Q: The target is a protein annotated as polyketide cyclase / dehydrase and lipid transport: MPDRAASFDVKACEVRYYGPHRLIPGRVTGVVRVIVEESFMGNLSRYHLDLKVKADVGSVPAAQVRTALLGHAAHQLNRLKARHTDRLPVAAE

The starting antibody Fv, its heavy (HC) and light (LC) chains each numbered sequentially, is: VH: QVQLVQSGAEVKKPGASVKVSCKASGYTFTDYLINWMRQAPGQGLEWMGWILPENGRTTYADKFQGRVTFTLDTSISTAYMELSRLRSDDTAVYYCARFPADGVDGEDDYWGQGTLVTVSS VL: DVVMTQSPLSLPVTLGQPASISCRSSQSLLDSNGNDDLHWYLQKPGQSPQLLIYLVSNRASGVPDRFSGSGSGTDFTLKISRVEAEDVGVYYCMQIKNTLITFGQGTKLEIK

Here is the predicted structure of the unmutated complex.
């Protein structure tokens, strides 16, 4: 069963909303919804994650703001992927 | 569970400085502003400013500009407030807090237990 | 700077009766997104302040529905439909504008 190892596959990624930070000038914060498909120990599941995101943007077009927020989501997802694979070899904790 | 634990009460003479610590736990310290407030005996709350642990950026309320300094030790998830050239009217309980205005986190805030600083001759 | 003015400063109330606290700002708190950045705190005797209402009308986690907030622009109100003994303390409004925070003077609620 060569594909029974853990996997963490991002199927969709969307900025749900964002707005200016109430205290920090030039910062926006928002939420990115991610649809994830993962397998672990032969079990497949599909779910969504709502990731809190931020970006330090000046006066830039909305498309650039969304790109920055998606970039922050991607950074967080890379950390989640690393954590997921770190659980694979451990039988006892 | 988010928790902010402050250093103990202090007694100071006029002209001295005081440094209050605020140790955070239960969350990623660098993700949220730390605000500082004070409350003189029998008086209302007074905002002193904030620090952003991720990069050390600060904002000080005008009243305290030049006398207050916020610092960090991120290795122990701790924020510090130092107030210099103390006067008797600086006698107050000093609070640190994490406010919900720090992004899309839940709309809860968290306050330290307060630190009484007494300034007397 | 924004000045926040509360009234009354002292509020004795009979148990089970309603209470109302007013907060006025020297400037409109309405931002470009249509939000008023106005919040209410309760400081119970011997405790740190705790968030009660955020963004004018939203109850914080665990706050009973007898608490409600309203208002816009410069005039804001906190209401307690039926005061209970646990509601004793000092109520503060707080605003955020242009990265600065200001508290009102506080309203001391007491059971008479």
């Amino acid at each position: 069963m060569p594909d029974r190892a853990a996997s963490f596959d991002v199927k969709a990624c969307e900025v749900r909303y964002y707005g200016p930070h109430r205290l920090i000038p030039g910062r926006v914060t928002g939420v990115v919804r991610v649809i994830v498909e993962e397998s672990f120990m032969g079990n497949l599941s599909r779910y969504h994650l709502d990731l809190k995101v931020k970006a330090d943007v000046g006066s830039v077009p909305a498309a650039q703001v969304r790109t920055a927020l998606l970039g922050h989501a991607a950074h967080q997802l890379n950390r989640l992927k690393a954590r997921h694979t770190d659980r694979l070899p451990v039988a006892a904790e | 569970q988010v928790q902010l634990v402050q250093s103990g009460a202090e007694v100071k003479k006029p002209g001295a400085s005081v440094k209050v610590s605020c140790k955070a736990s239960g969350y990623t310290f660098t993700d949220y502003l730390i605000n500082w407030m004070r409350q003189a005996p029998g008086q209302g709350l007074e905002w002193m400013g904030w620090i952003l642990p991720e990069n050390g950026r600060t904002t000080y309320a005008d009243k305290f500009q030049g006398r207050v300094t916020f610092t960090l030790d991120t290795s122990i998830s701790t924020a510090y407030m130092e107030l210099s050239r103390l006067r008797s009217d600086d006698t107050a309980v000093y609070y640190c807090a994490r406010f919900p205005a720090d992004g899309v986190d839940g709309e809860d805030d968290y306050w330290g237990q307060g630190t009484l600083v007494t300034v007397s001759s | 700077d924004v000045v926040m003015t509360q009234s009354p400063l002292s509020l004795p109330v009979t148990l089970g009766q309603p209470a109302s606290i007013s907060c006025r700002s020297s400037q409109s708190l309405l931002d470009s997104n249509g939000n008023d950045d106005l919040h209410w705190y309760l400081q119970k005797p011997g405790q740190s302040p705790q968030l009660l209402i955020y963004l004018v009308s939203n109850r914080a986690s665990g706050v009973p529905d007898r608490f409600s907030g309203s208002g816009s622009g410069t005039d804001f109100t906190l209401k307690i439909s039926r005061v209970e003994a646990e509601d004793v303390g000092v109520y503060y409004c707080m605003q955020i504008k242009n990265t600065l925070i200001t508290f009102g003077q506080g309203t001391k609620l007491e059971i008479k």

A: All structures and binding effects here are predicted from modelled interfaces, not measured.

Q: HC G103 grazes target T29. Does HC G103Y damage binding?

A: It doesn't; predicted binding is stable. The tyrosine lies against target R22, while HC V104 loses target G30 and K52, so gain and loss may cancel. The starting Fv remains the working design.

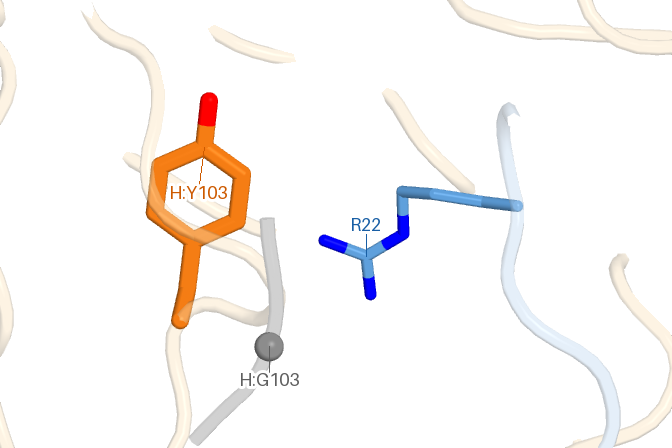
HC G103Y near target R22, old binder overlaid on the new pose, with the old side chain gray, the new orange and target residues blue. Dashes in these pictures mark polar contacts in a single prediction; the text counts only contacts that most of the models share.

Q: HC E54 forms salt bridges with target R27 and K54, close to target D56; LC N35 has no steady contact. Does HC E54H + LC N35W bind more tightly or more loosely?

A: Far more loosely, by prediction. Neither new residue can be placed reliably. Losing both salt bridges is a plausible cause, though the tryptophan may contribute.

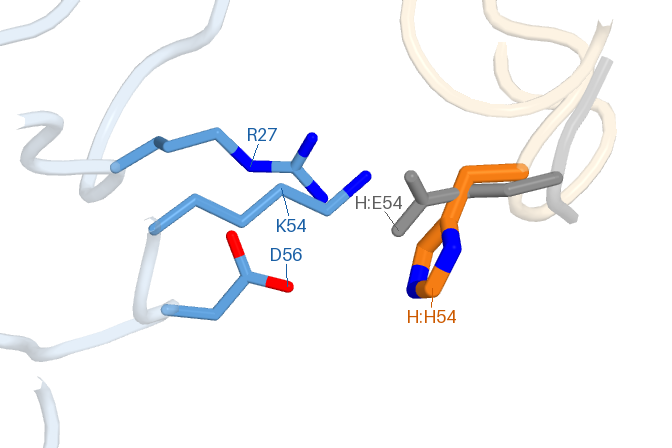
HC E54H overlaid on the earlier pose, with target R27, K54 and D56.

Q: HC D102 just reaches target H21. Is HC D102K worse at binding?

A: Yes, it is predicted to be worse. The pose is uncertain, but swapping negative for positive may suit this arginine- and lysine-bearing surface poorly.

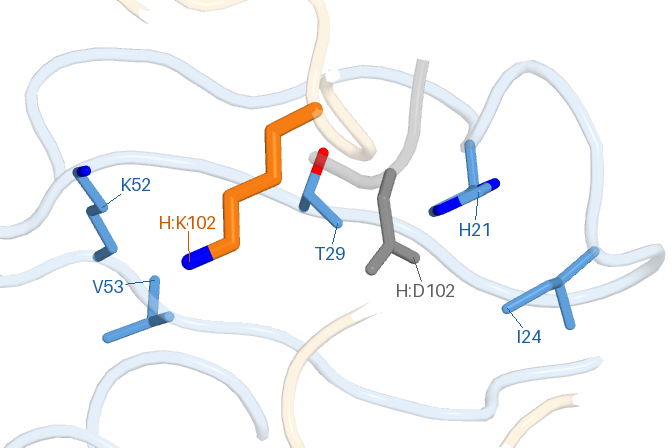
HC D102K overlaid on the earlier pose, with target H21, T29 and K52.

Q: HC L52 rests on target I24; HC A101 contacts target L23 and hydrogen-bonds through its backbone to target H21. Does HC L52F + A101D improve affinity?

A: No, predicted affinity drops, and no dependable pose emerges. Either extra bulk or a charge beside the hydrophobic target L23 and I24 could be responsible.

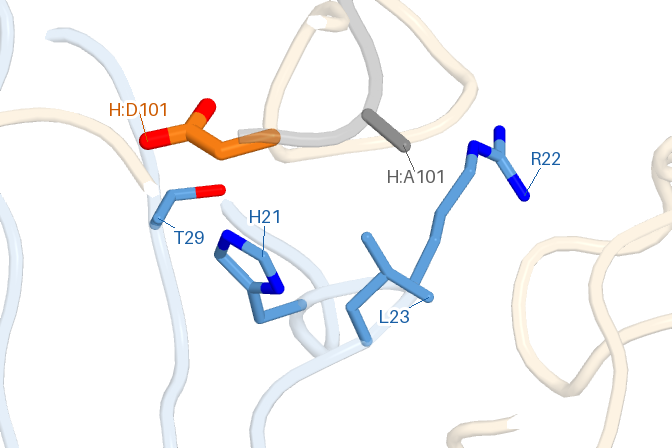
HC A101D overlaid on the earlier pose, with target H21, R22 and L23.

Q: HC G103 still grazes target T29, and HC D108 has no lasting contact. Does HC G103P + D108L damage binding?

A: It doesn't; predicted binding improves, and this becomes the working design. The pose shifts: the proline meets target T29 and K52, HC F99 gains target H21 and L23, and the HC P100 backbone bonds to that H21. HC L108 has no steady contact. Proline may stiffen CDR-H3, but the substitutions' effects cannot be separated.

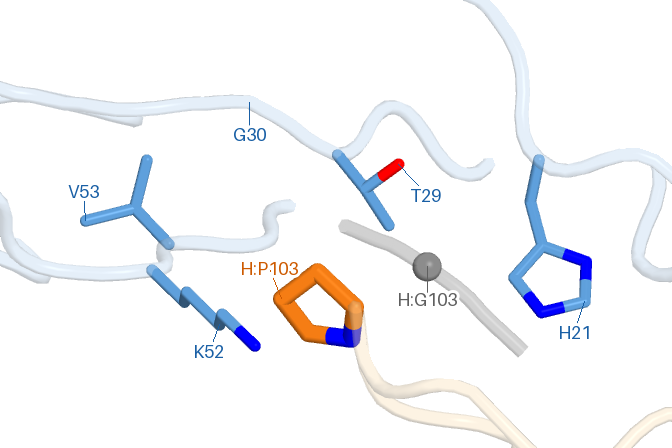
HC G103P with target H21, T29 and K52.

Q: HC E107 forms a salt bridge with target R22, and LC T99 touches target L23 and P25. Does HC E107P + LC T99R bind more tightly or more loosely?

A: Neither; it is expected to bind about as well, and is not kept. Both positions retain their packing, though the bridge goes. New hydrogen bonds to target Y17 and T29 may offset the losses.

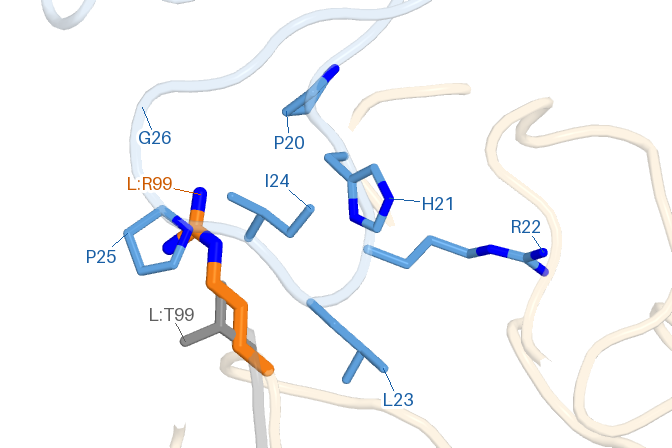
LC T99R with target L23, P25 and the surrounding loop.

Q: HC V104 now only brushes target K52, while LC T99 sits on target L23 and P25. Is HC V104L + LC T99H worse?

A: No, it is predicted to be better, and is carried forward. Both residues keep the same contacts, but target R22 gains hydrogen bonds from LC H39 and the HC G106 backbone. The benefit may be indirect, and could come from either substitution.

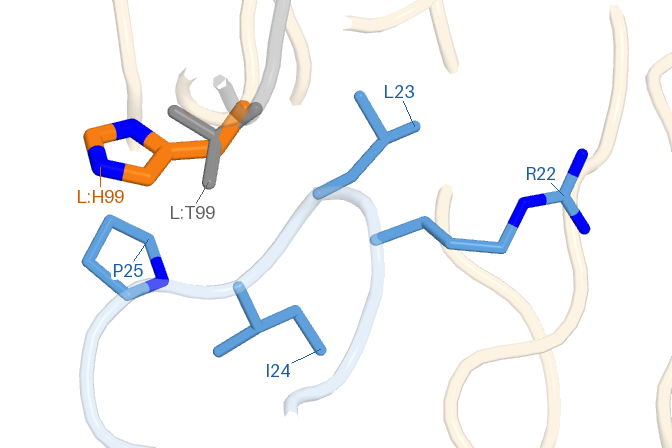
LC T99H with target R22, L23 and P25.

Q: HC P103 lies along target K52, V53 and K54. Does HC P103E improve affinity?

A: Yes, computed affinity improves, and the glutamate joins the working design. It forms a salt bridge with target K52, while HC L104 gains packing against target G19 and a backbone bond to target T29. Charge pairing and a freer backbone probably outweigh the lost bridge between HC D102 and target K54.

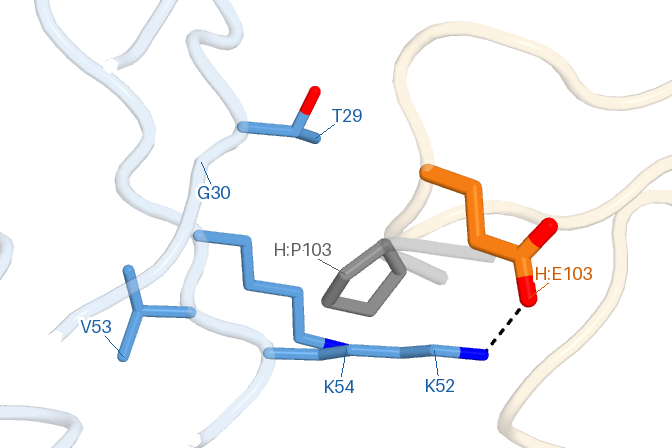
HC P103E with target T29, K52 and K54.

Q: HC L104 covers target Y17, Y18, G19 and T29; LC I96 touches target R22 and L23. Does HC L104M + LC I96W damage binding?

A: It does; predicted binding suffers. Most packing survives, but target R22 trades its bonds with HC G106, HC E107 and LC H39 for bridges to HC D105 and LC D31. Either new side chain may disturb the arginine's fit.

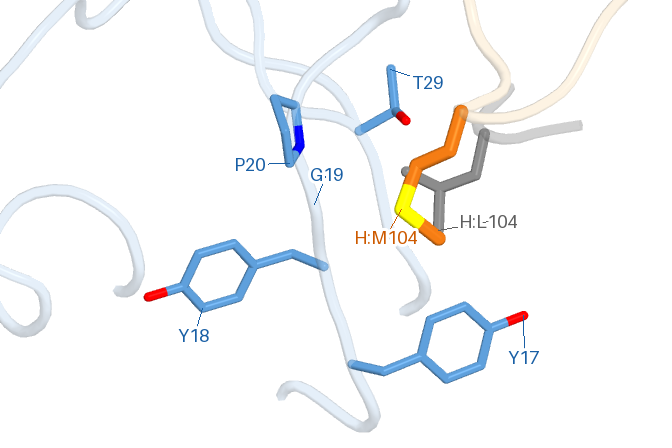
HC L104M with target Y17, Y18, G19 and T29.

Q: HC F99 presses against target H21 and L23. Does HC F99S bind more tightly or more loosely?

A: More loosely, in the prediction. Serine hardly reaches target L23, and target R22 loses the same three partners. The ring seems to fill space and support the neighboring bonds.

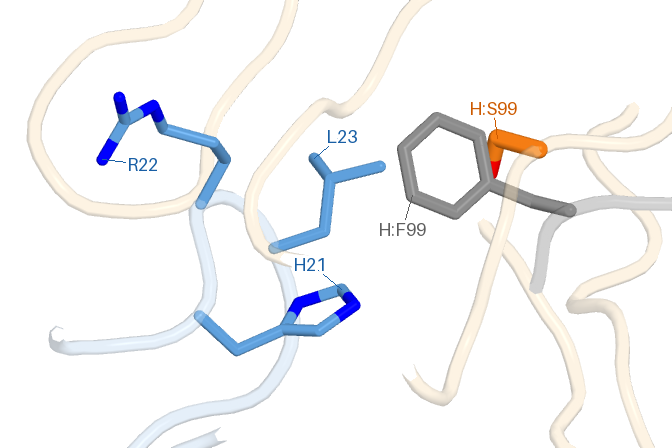
HC F99S with target H21, R22 and L23.

Q: HC E107 pairs with target R22. Is HC E107D worse?

A: No, it is predicted to be equivalent, so the glutamate stays. The shorter acid makes no steady contact, suggesting that this bridge is dispensable.

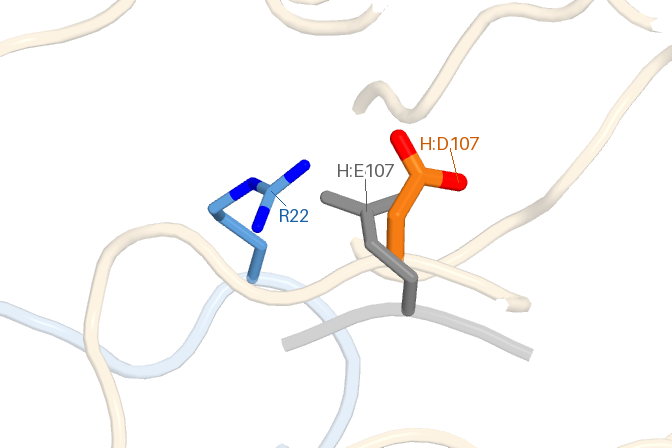
HC E107D with target R22.

Q: LC I101 sits against target L23. Does LC I101W improve affinity?

A: No, modelled affinity drops. Tryptophan still touches target L23, but HC W50 loses its bond to that residue's backbone, and HC R57 no longer rests on target P25. The large ring may nudge the target loop out of place.

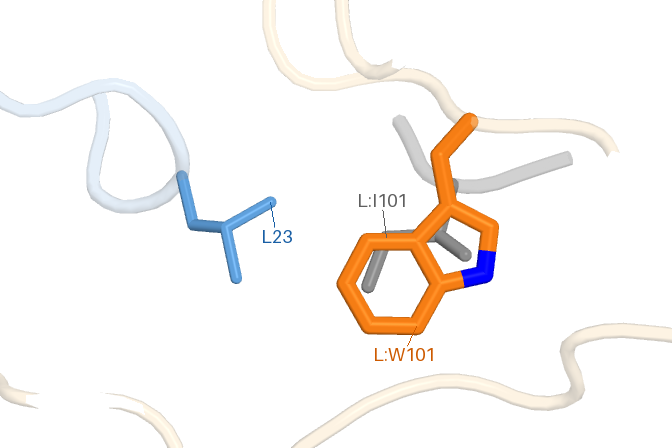
LC I101W with target L23.

Q: LC D37 forms a salt bridge with target R22, and LC L100 skims target L23. Does LC D37Y + L100M damage binding?

A: It doesn't; predicted binding is stable, and the working design stands. Tyrosine leans on target R22, and methionine stays peripheral. The arginine loses HC G106 and E107 but pairs with LC D31, which may compensate.

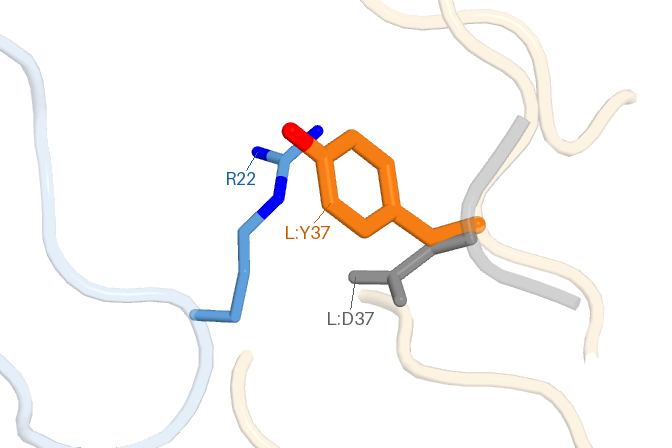
LC D37Y with target R22.

Q: HC F99 contacts target H21 and L23; LC H99 bonds to the target H21 backbone and touches target R22, L23 and P25. Does HC F99L + LC H99N bind more tightly or more loosely?

A: Neither; predicted binding is similar, and the pair is not adopted. Leucine retains target L23, while asparagine bonds to the target R22 backbone. A hydrophobic side chain without a ring may suffice at HC 99.

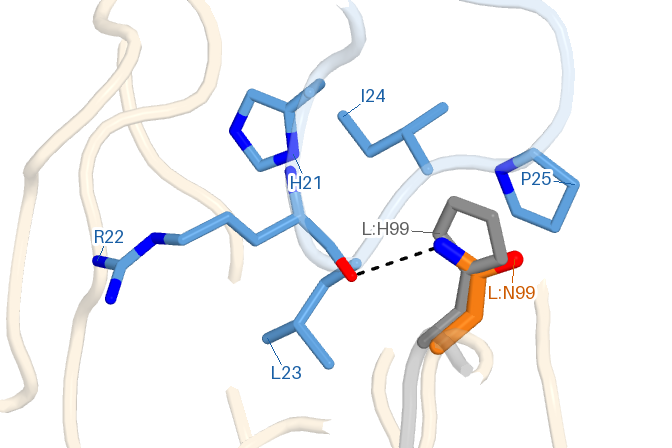
LC H99N with target R22, L23 and P25.

Q: Is HC F99K, replacing the same ring beside target H21 and L23, worse?

A: Yes, predicted binding is worse. Lysine reaches target L23 but loses H21, and target R22 parts from HC G106 and E107. A positive charge probably fits poorly near a leucine and an arginine.

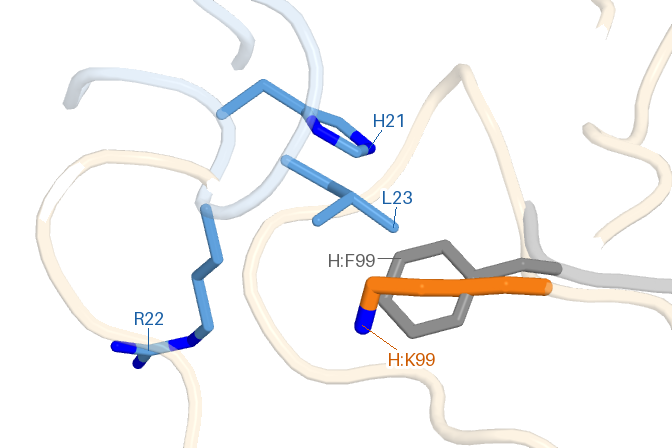
HC F99K with target H21, R22 and L23.

Q: LC H99 touches target R22, L23 and P25 and bonds to the target H21 backbone. Does LC H99L improve affinity?

A: No, computed affinity is steady, so histidine stays. Leucine keeps only target L23 and P25, which suggests the hydrogen bond is not essential.

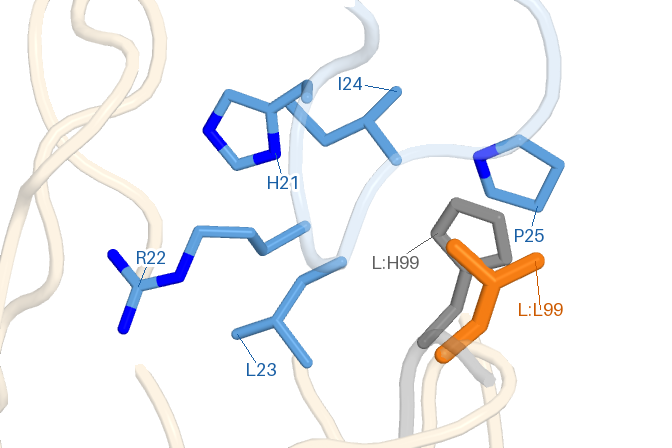
LC H99L with target H21, L23 and P25.

Q: HC D102 lightly touches target H21, T29, K52 and K54, and LC L55 grazes target R22. Does HC D102A + LC L55H damage binding?

A: It doesn't; predicted binding holds, and neither substitution is kept. Alanine settles against target K54, while histidine remains marginal. The earlier trouble with HC D102K may therefore reflect adding lysine more than removing aspartate.

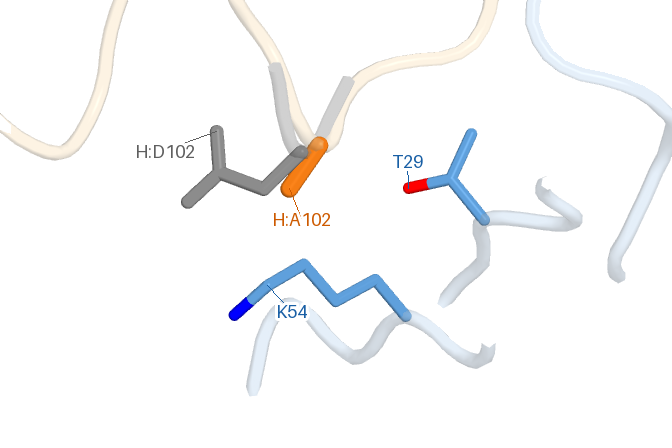
HC D102A with target T29 and K54.

Q: Which design is best overall?

A: The one with HC G103E + V104L + D108L + LC T99H, predicted to bind far better than the start, with moderate confidence in its interface: VH: QVQLVQSGAEVKKPGASVKVSCKASGYTFTDYLINWMRQAPGQGLEWMGWILPENGRTTYADKFQGRVTFTLDTSISTAYMELSRLRSDDTAVYYCARFPADELDGELDYWGQGTLVTVSS VL: DVVMTQSPLSLPVTLGQPASISCRSSQSLLDSNGNDDLHWYLQKPGQSPQLLIYLVSNRASGVPDRFSGSGSGTDFTLKISRVEAEDVGVYYCMQIKNHLITFGQGTKLEIK

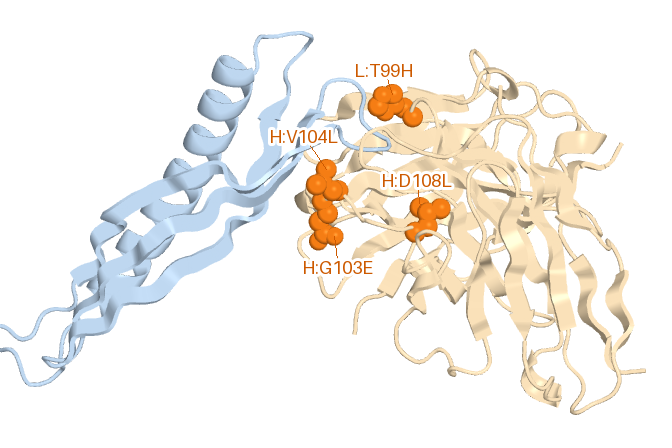
The final complex, target pale blue and binder pale orange, with side chains that differ from the start as orange spheres.

Q: What does this target want from a binder?

A: The predictions favor a hydrophobic cradle for target L23 and I24, built from HC L33, W50, L52 and F99 with LC I96 and I101. HC 99 appears to need a sizeable nonpolar side chain, whereas LC 99 tolerates variety. Leucine at HC 104 covers the strand at target Y17 to G19.

Around that core they favor acids: HC E103 for target K52, and probably HC E54 for target R27 and K54. Target R22 is held by HC G106 and E107 and LC D37 and H39, though some of those bonds look replaceable.

They disfavor lysine at HC 99 or 102, serine at HC 99 and tryptophan at LC 101. HC E54H + LC N35W, HC L52F + A101D and HC L104M + LC I96W are also disfavored, although the evidence there applies only to the pairs.